# A minibinder along the strands of a Thermofilum DUF3194 protein

The starting design, an 85-residue minibinder, lay against a DUF3194 domain-containing protein from Thermofilum. Its first two strands each paired with a target strand, joined by a loop, while its helix leaned on a target helix. No binding measurements enter this account; every structure and effect was predicted.

Target sequence: MEQWENEKAGAVREVAEHLMKILAERLEERLVGDPKLVMTIKVELNLDWPYEIAVDLSASSSVYSAKDLERAITEVLEEGLKHAEEMLKNRGLRPLP

Starting binder: MVRRYVRIRFIMFFELEKNGVSLSITTELPLNRGKGKIYRVRIRYRIVDKDGNVKEDEIEFYSKDSLKDVMDKIIEEVKKIFKLA

Modelled complex:
Amino acid sequence: MEQWENEKAGAVREVAEHLMKILAERLEERLVGDPKLVMTIKVELNLDWPYEIAVDLSASSSVYSAKDLERAITEVLEEGLKHAEEMLKNRGLRPLP
Amino acid sequence: MVRRYVRIRFIMFFELEKNGVSLSITTELPLNRGKGKIYRVRIRYRIVDKDGNVKEDEIEFYSKDSLKDVMDKIIEEVKKIFKLA
Repeated sequence: MEQWENEKAGAVREVAEHLMKILAERLEERLVGDPKLVMTIKVELNLDWPYEIAVDLSASSSVYSAKDLERAITEVLEEGLKHAEEMLKNRGLRPLP
Repeated sequence: MVRRYVRIRFIMFFELEKNGVSLSITTELPLNRGKGKIYRVRIRYRIVDKDGNVKEDEIEFYSKDSLKDVMDKIIEEVKKIFKLA
């Protein structure tokens, strides 16, 4: 088993761990006002071509408006994906256009 | 009163030489069963080795623990999955 392949797999794992943590923590913080809030956080990694990280965030609430939910989800996604991109670059994994 | 639902999907493509792992982590936070929050976590994975053999499975758990403890467990399960690859 080649060491460099293990290092790249480790980098992808670390990105997934960091992304999931940031998304969960930040989204809950922004939407704390609804004790019946349902949030779904889905992170997909595909390491068979095409190589991708895909993130689905959703929230359902009777307290927050759709505009407030959309804003919270968008802001959390921007923060998380910015960090994920930096982690990939620091490990020599280049995002494609 | 009407429940509002919003879903946003974002995709990033990147270069990688390692193959054979597909992983999907779904976390429902929170679930209101009875008086407290219950987190439901579902982790589905598919691993294809170099011989083309496929290993697919799903890990599901419920937890009344804090969000921090739930996230720690998710990370531990993800680490195990990557060790299988």

Each variant was compared with the template, the best design up to that point. Mutated residues always belong to the binder, and their contact partners to the target.

## The first strand and the loop beyond it

The first variant was p.Met12Lys + p.Phe14Ile. Met12 had rested against the target's Leu81 and Pro95, and Phe14 among Val12, Leu47, Tyr51, Glu52 and Ile53. With these mutations, predicted affinity fell. The binder could not be placed reliably. Burying lysine among nonpolar residues may have been costly, though neither change was isolated.

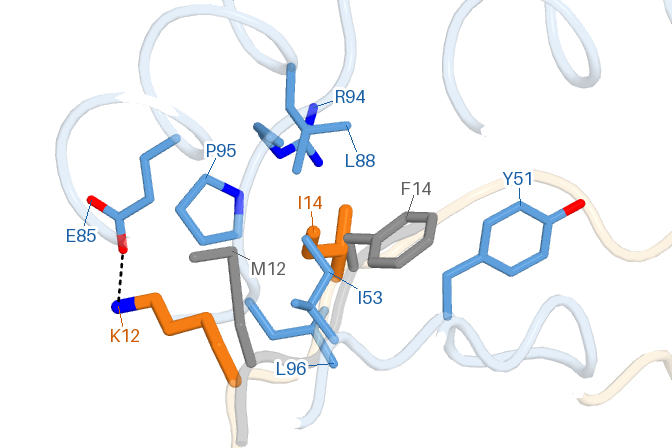
Positions of p.Met12Lys + p.Phe14Ile near target Tyr51, Ile53 and Pro95, with old side chains gray, new ones orange and target residues blue. Each close-up shows one of several predicted models, with close polar atoms joined by dashes; the discussion ignores those that don't recur across predictions.

In p.Val2Ala + p.Val21Thr, Val2 had only grazed the target's Ser61 and Ser62, while Val21 had shared a backbone hydrogen bond with Leu47. With both in place, modelled binding dropped. The pose became uncertain, which such modest contacts did little to explain.

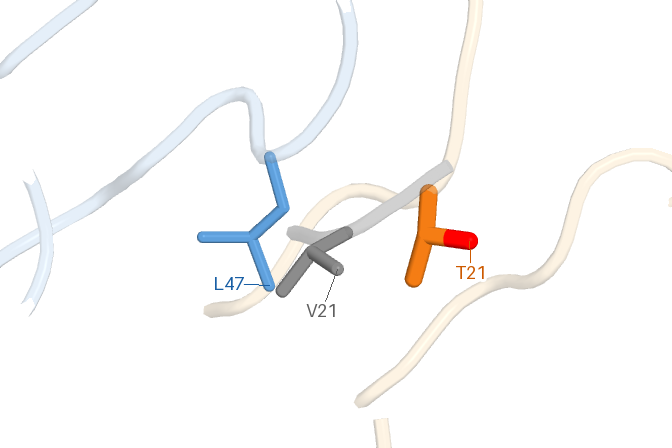
The p.Val21Thr site beside target Leu47.

Next came p.Arg9Gln + p.Glu15Ile. Arg9 had formed salt bridges with the target's Glu44 and Asp56, and Glu15 had held Arg94 through both charge and backbone while touching Leu96. The pair was predicted to make the binder bind worse. No dependable pose emerged; neutralizing Arg9 beside an acidic patch was one plausible cause.

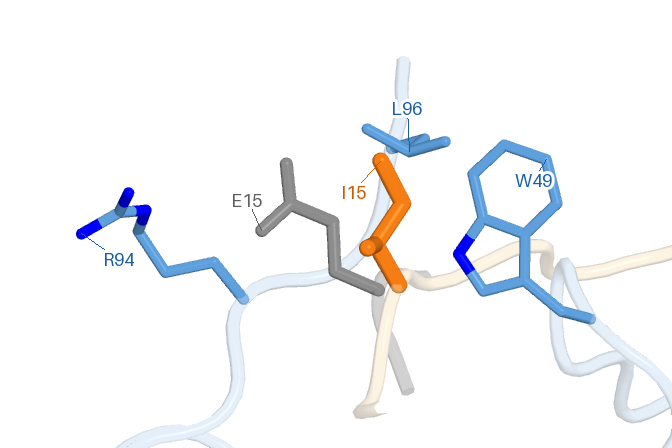
The p.Glu15Ile site with target Trp49, Arg94 and Leu96.

In p.Arg3Phe + p.Leu16Lys, Arg3 had hydrogen-bonded to the target's Ser60 and the Lys36 backbone, and Leu16 had nestled against Lys8, Leu47 and Tyr51. Binding was expected to decrease relative to the template. The arrangement was unresolved, but phenylalanine cannot reproduce arginine's hydrogen bonds, and lysine would bring like charge toward target Lys8.

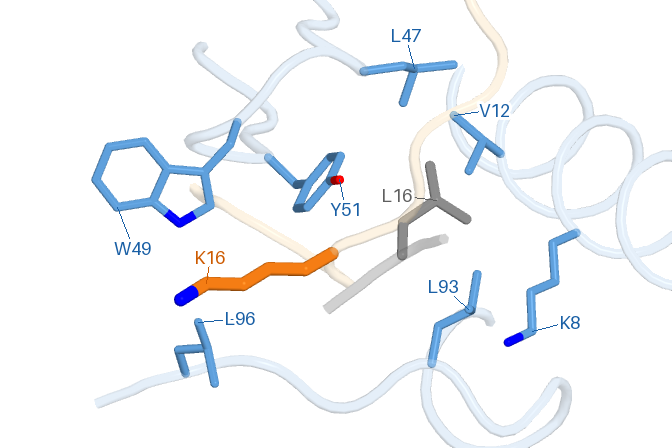
The p.Leu16Lys variant laid onto the earlier pose, near target Lys8, Leu47 and Tyr51.

The mutation p.Val21Thr then appeared alone, at the residue whose backbone had paired with target Leu47. Computed affinity declined. Again the binder found no settled position, so this change could account for the earlier result with p.Val2Ala. Threonine can make the same backbone bond, leaving the loss unexplained.

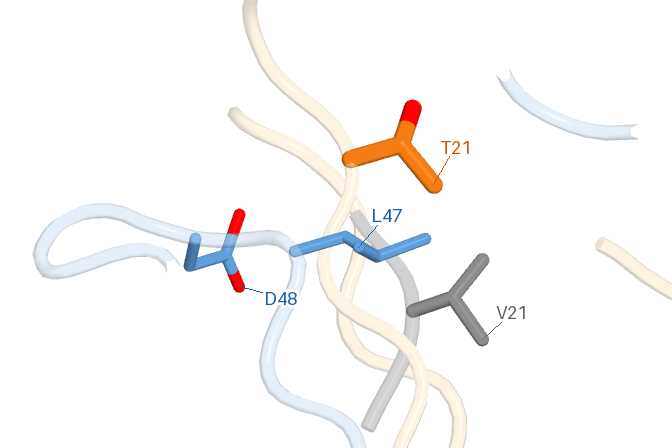
The p.Val21Thr variant laid onto the earlier pose, beside target Leu47 and Asp48.

With p.Leu16Asn + p.Thr27Asn, the changes fell on the leucine against target Tyr51 and on a threonine backbone-paired with Ile41. Predicted binding fell. No pose could be trusted. Asparagine offers less nonpolar surface than leucine and suits strands less than threonine, so either might have been responsible.

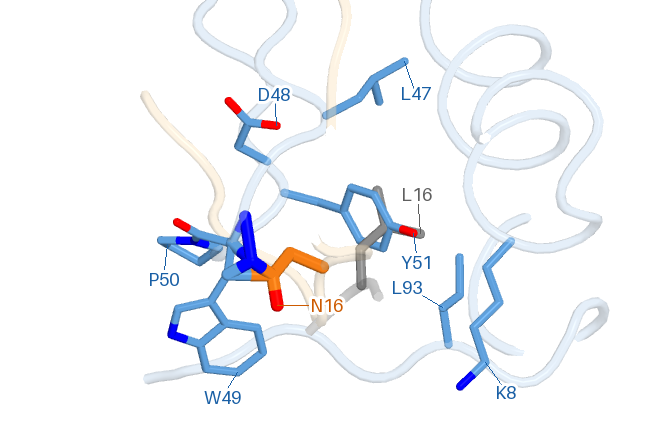
The p.Leu16Asn site among target Lys8, Leu47, Tyr51 and Leu93.

## The face toward the target's first helix

The single mutation p.Tyr39Glu replaced a third-strand residue that had just brushed the target's Glu28. It was predicted to weaken binding. The docking was uncertain; repulsion between the glutamates, or a disturbed binder fold, could have contributed.

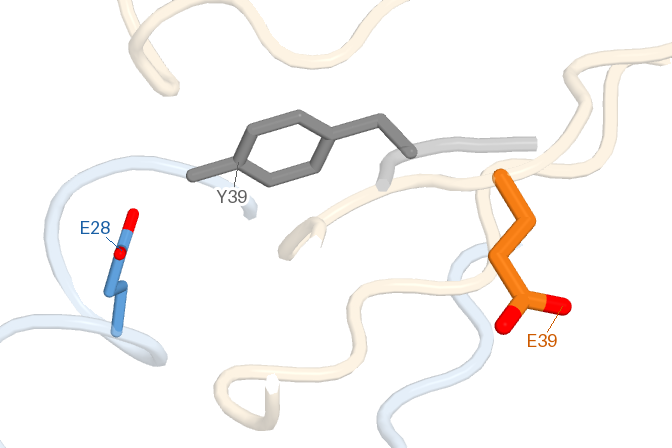
The p.Tyr39Glu variant laid onto the earlier pose, next to target Glu28.

In p.Ile25Trp + p.Leu67Gln, Ile25 had touched the target's Met20 and paired with Val43, while Leu67 had leaned on Ala24. Binding was expected to decrease against the template. No reliable complex formed, perhaps because tryptophan crowded this nonpolar seam or glutamine made it too polar.

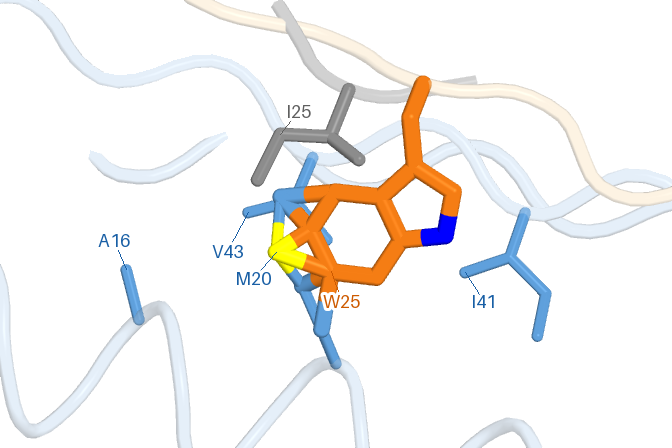
The p.Ile25Trp site with target Ala16, Met20, Ile41 and Val43.

## The loop and its flanking strands and helix

The mutation p.Glu15Pro removed the glutamate that had engaged target Arg94 and touched Leu96. Predicted affinity rose, and this variant became the template. Pro15 kept only the Leu96 contact. Elsewhere, binder Leu16 reached Leu93 and left Leu47, Thr27 met Met20, and Arg33 met Val32, while Ile8 lost Leu77 and Phe14 lost Glu52. Proline restricts the backbone and may have steadied the loop enough to outweigh the lost bonds to Arg94.

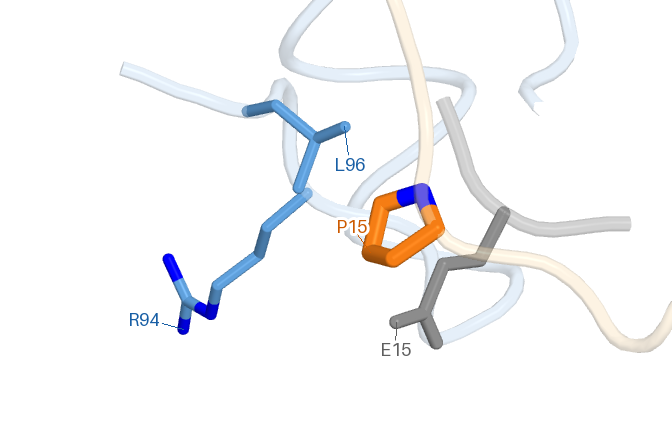
The p.Glu15Pro site beside target Arg94 and Leu96.

Then came p.Ile25Asn + p.Ile75Tyr. In the new template the second strand had shifted register, pairing Ile25 with target Leu45, and Ile75 lay against Ala9, Val12 and Arg13. With these mutations in place, modelled binding fell sharply. The pose was indeterminate. A polar strand residue or a bulky ring between the helices could each have spoiled the packing.

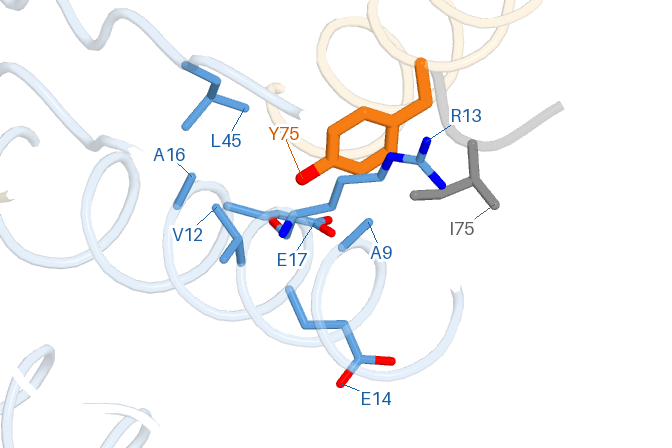
The p.Ile75Tyr site facing target Ala9, Val12 and Arg13.

The variant p.Arg9Val + p.Pro15Glu replaced the arginine bridging target Glu44 and Asp56 and reverted the proline on Leu96. It was predicted to bind far worse. No convincing placement remained. It gave up both the salt bridges and the favorable proline, so their shares could not be separated.

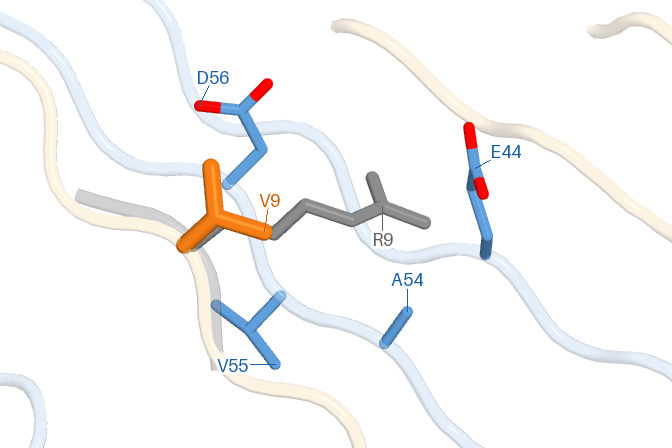
The p.Arg9Val site opposite target Glu44 and Asp56.

In p.Tyr5Glu, the outgoing ring had lain over the target's Ser58. Binding was expected to decrease greatly relative to the template. The complex was poorly defined. So small a contact hardly explained this, although glutamate's weaker preference for strands may have mattered.

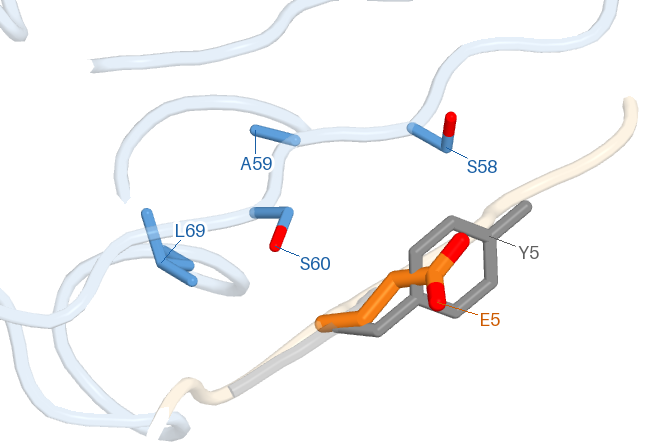
The p.Tyr5Glu site near target Ser58, Ala59 and Ser60.

For p.Leu16Glu + p.Tyr39Trp, Leu16 had sat against the target's Lys8, Tyr51 and Leu93, its backbone bonded to Trp49, while Tyr39 skimmed Met20. Computed affinity dropped steeply. The binder had no secure position. Lysine, asparagine and glutamate at position 16 had all accompanied losses, suggesting a need for nonpolar character, though none was tried alone.

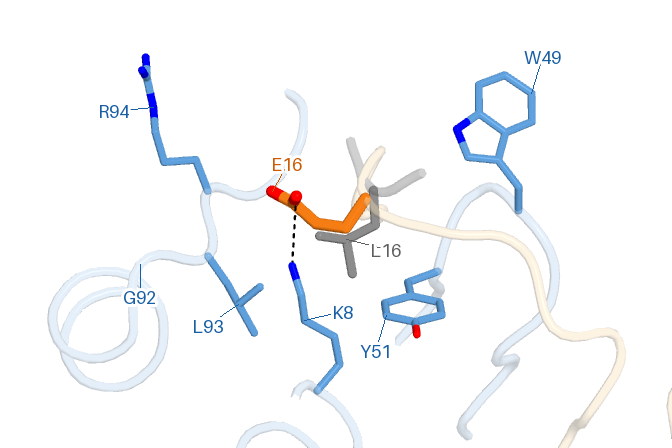
The p.Leu16Glu site among target Lys8, Trp49, Tyr51 and Leu93.

In p.Lys18Trp + p.Ser24Tyr, Lys18 had rested on the target's Trp49 and Ser24 had hydrogen-bonded to Asn46. With both in place, predicted binding fell. Trp18 lay against Ala9 and Tyr51, while Tyr24 only grazed Leu45 and Asn46. Binder Ile8 regained Leu77, and Lys37 formed a salt bridge with target Glu28. These gains apparently did not repay the lost hydrogen bond or the cost of fitting larger rings.

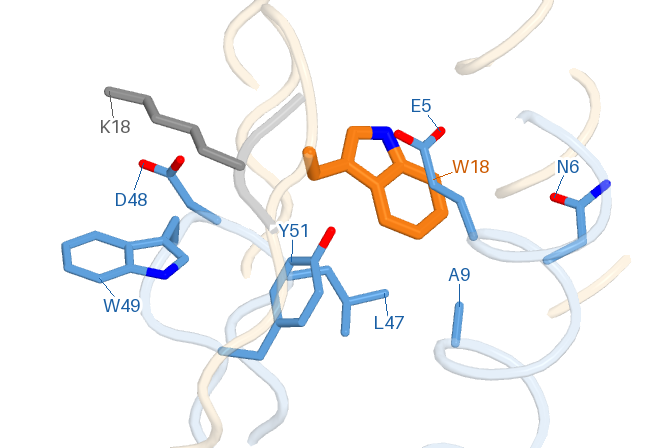
The p.Lys18Trp site with target Ala9, Trp49 and Tyr51.

## Along the paired strands

The variant p.Phe13Lys + p.Phe14Ile changed neighboring rings. Phe13 had covered the target's Pro50, Glu52 and Leu96, and Phe14 had contacted Tyr51, Ile53, Leu88, Arg94 and Pro95. The pair was predicted to bind far better and was carried forward.

Lys13 kept the same partners, now with a charge complementary to Glu52, although no salt bridge appeared. Ile14 fitted against Val12, Tyr51, Ile53 and Leu88, both backbone pairings survived, and binder Arg33 lost Leu37. A compact, strand-favoring isoleucine may have suited this pocket, but neither mutation was isolated. Its presence here cast more suspicion on Lys12 in the first variant, albeit on a different template.

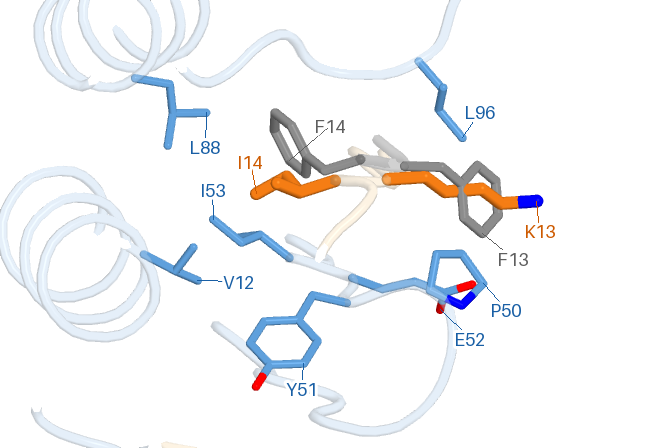
Positions of p.Phe13Lys + p.Phe14Ile with target Val12, Tyr51, Glu52, Ile53 and Leu88.

In p.Val6Arg + p.Phe10Leu, Val6 had been enclosed by the target's Ala66, Leu69, Glu70 and Ile73, and Phe10 had reached Leu81. Binding was expected to fall far below the template's. No credible pose was obtained. Arginine was probably too long and polar for the valine's niche, though the smaller leucine may also have cost packing.

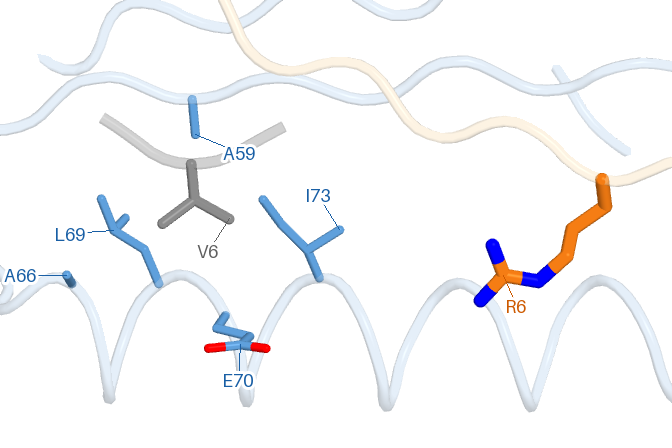
The p.Val6Arg variant laid onto the earlier pose, among target Ala66, Leu69, Glu70 and Ile73.

In p.Glu17Arg + p.Pro30Lys, binder Glu17 had lightly touched the target's Trp49 and Tyr51, and Pro30 had skimmed Met39 and Thr40. Predicted affinity rose greatly, and both mutations were kept.

Arg17 settled against Trp49, while Lys30 remained peripheral. Binder Phe10 gained Leu77, and Leu16 and Lys18 made backbone bonds with Tyr51 and Asp48, respectively. Binder Ser24 lost a hydrogen bond to Glu44, Leu29 left Met20, and Leu31 left Ala24. Arginine suits an aromatic face on an acidic target, and removing proline may have relaxed the second strand; either could explain the gain.

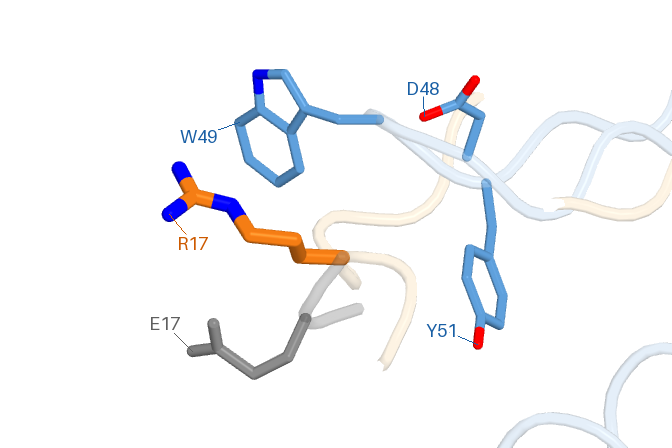
The p.Glu17Arg site beside target Asp48, Trp49 and Tyr51.

## The whole interface

That variant was the best overall, carrying p.Phe13Lys + p.Phe14Ile + p.Glu15Pro + p.Glu17Arg + p.Pro30Lys. It was predicted to bind far better than the start, with a confidently modelled interface.

Final binder: MVRRYVRIRFIMKIPLRKNGVSLSITTELKLNRGKGKIYRVRIRYRIVDKDGNVKEDEIEFYSKDSLKDVMDKIIEEVKKIFKLA

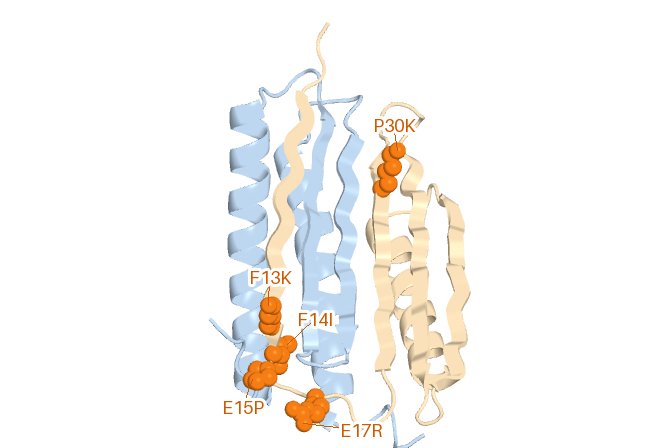
The final complex, with the target pale blue, the binder pale orange and side chains differing from the start as orange spheres.

The predictions favored a binder that paired its backbone along both target strands, from Tyr51 to Ser61 and from Met39 to Leu47. They favored nonpolar side chains at binder positions 6, 10, 12, 14 and 16, with Ile25 retained in the second strand and Leu67 and Ile75 against the target helix. Binder Arg3 supplied hydrogen bonds, Arg7 and Arg9 met target Asp56, with Arg9 also reaching Glu44, and Ser24 bonded to Asn46. Around the loop, the preferred design had Pro15 on target Leu96, Lys13 near Glu52, Arg17 on Trp49 and Lys18 by Asp48, although only the proline's benefit was isolated.

The clearest things to avoid were glutamate at binder positions 5 and 39 and threonine at 21, each unfavorable alone. Less directly, the predictions argued against charged or polar residues in the nonpolar seams, larger rings at 18, 24, 25 and 75, and removal of the positive charge at 9.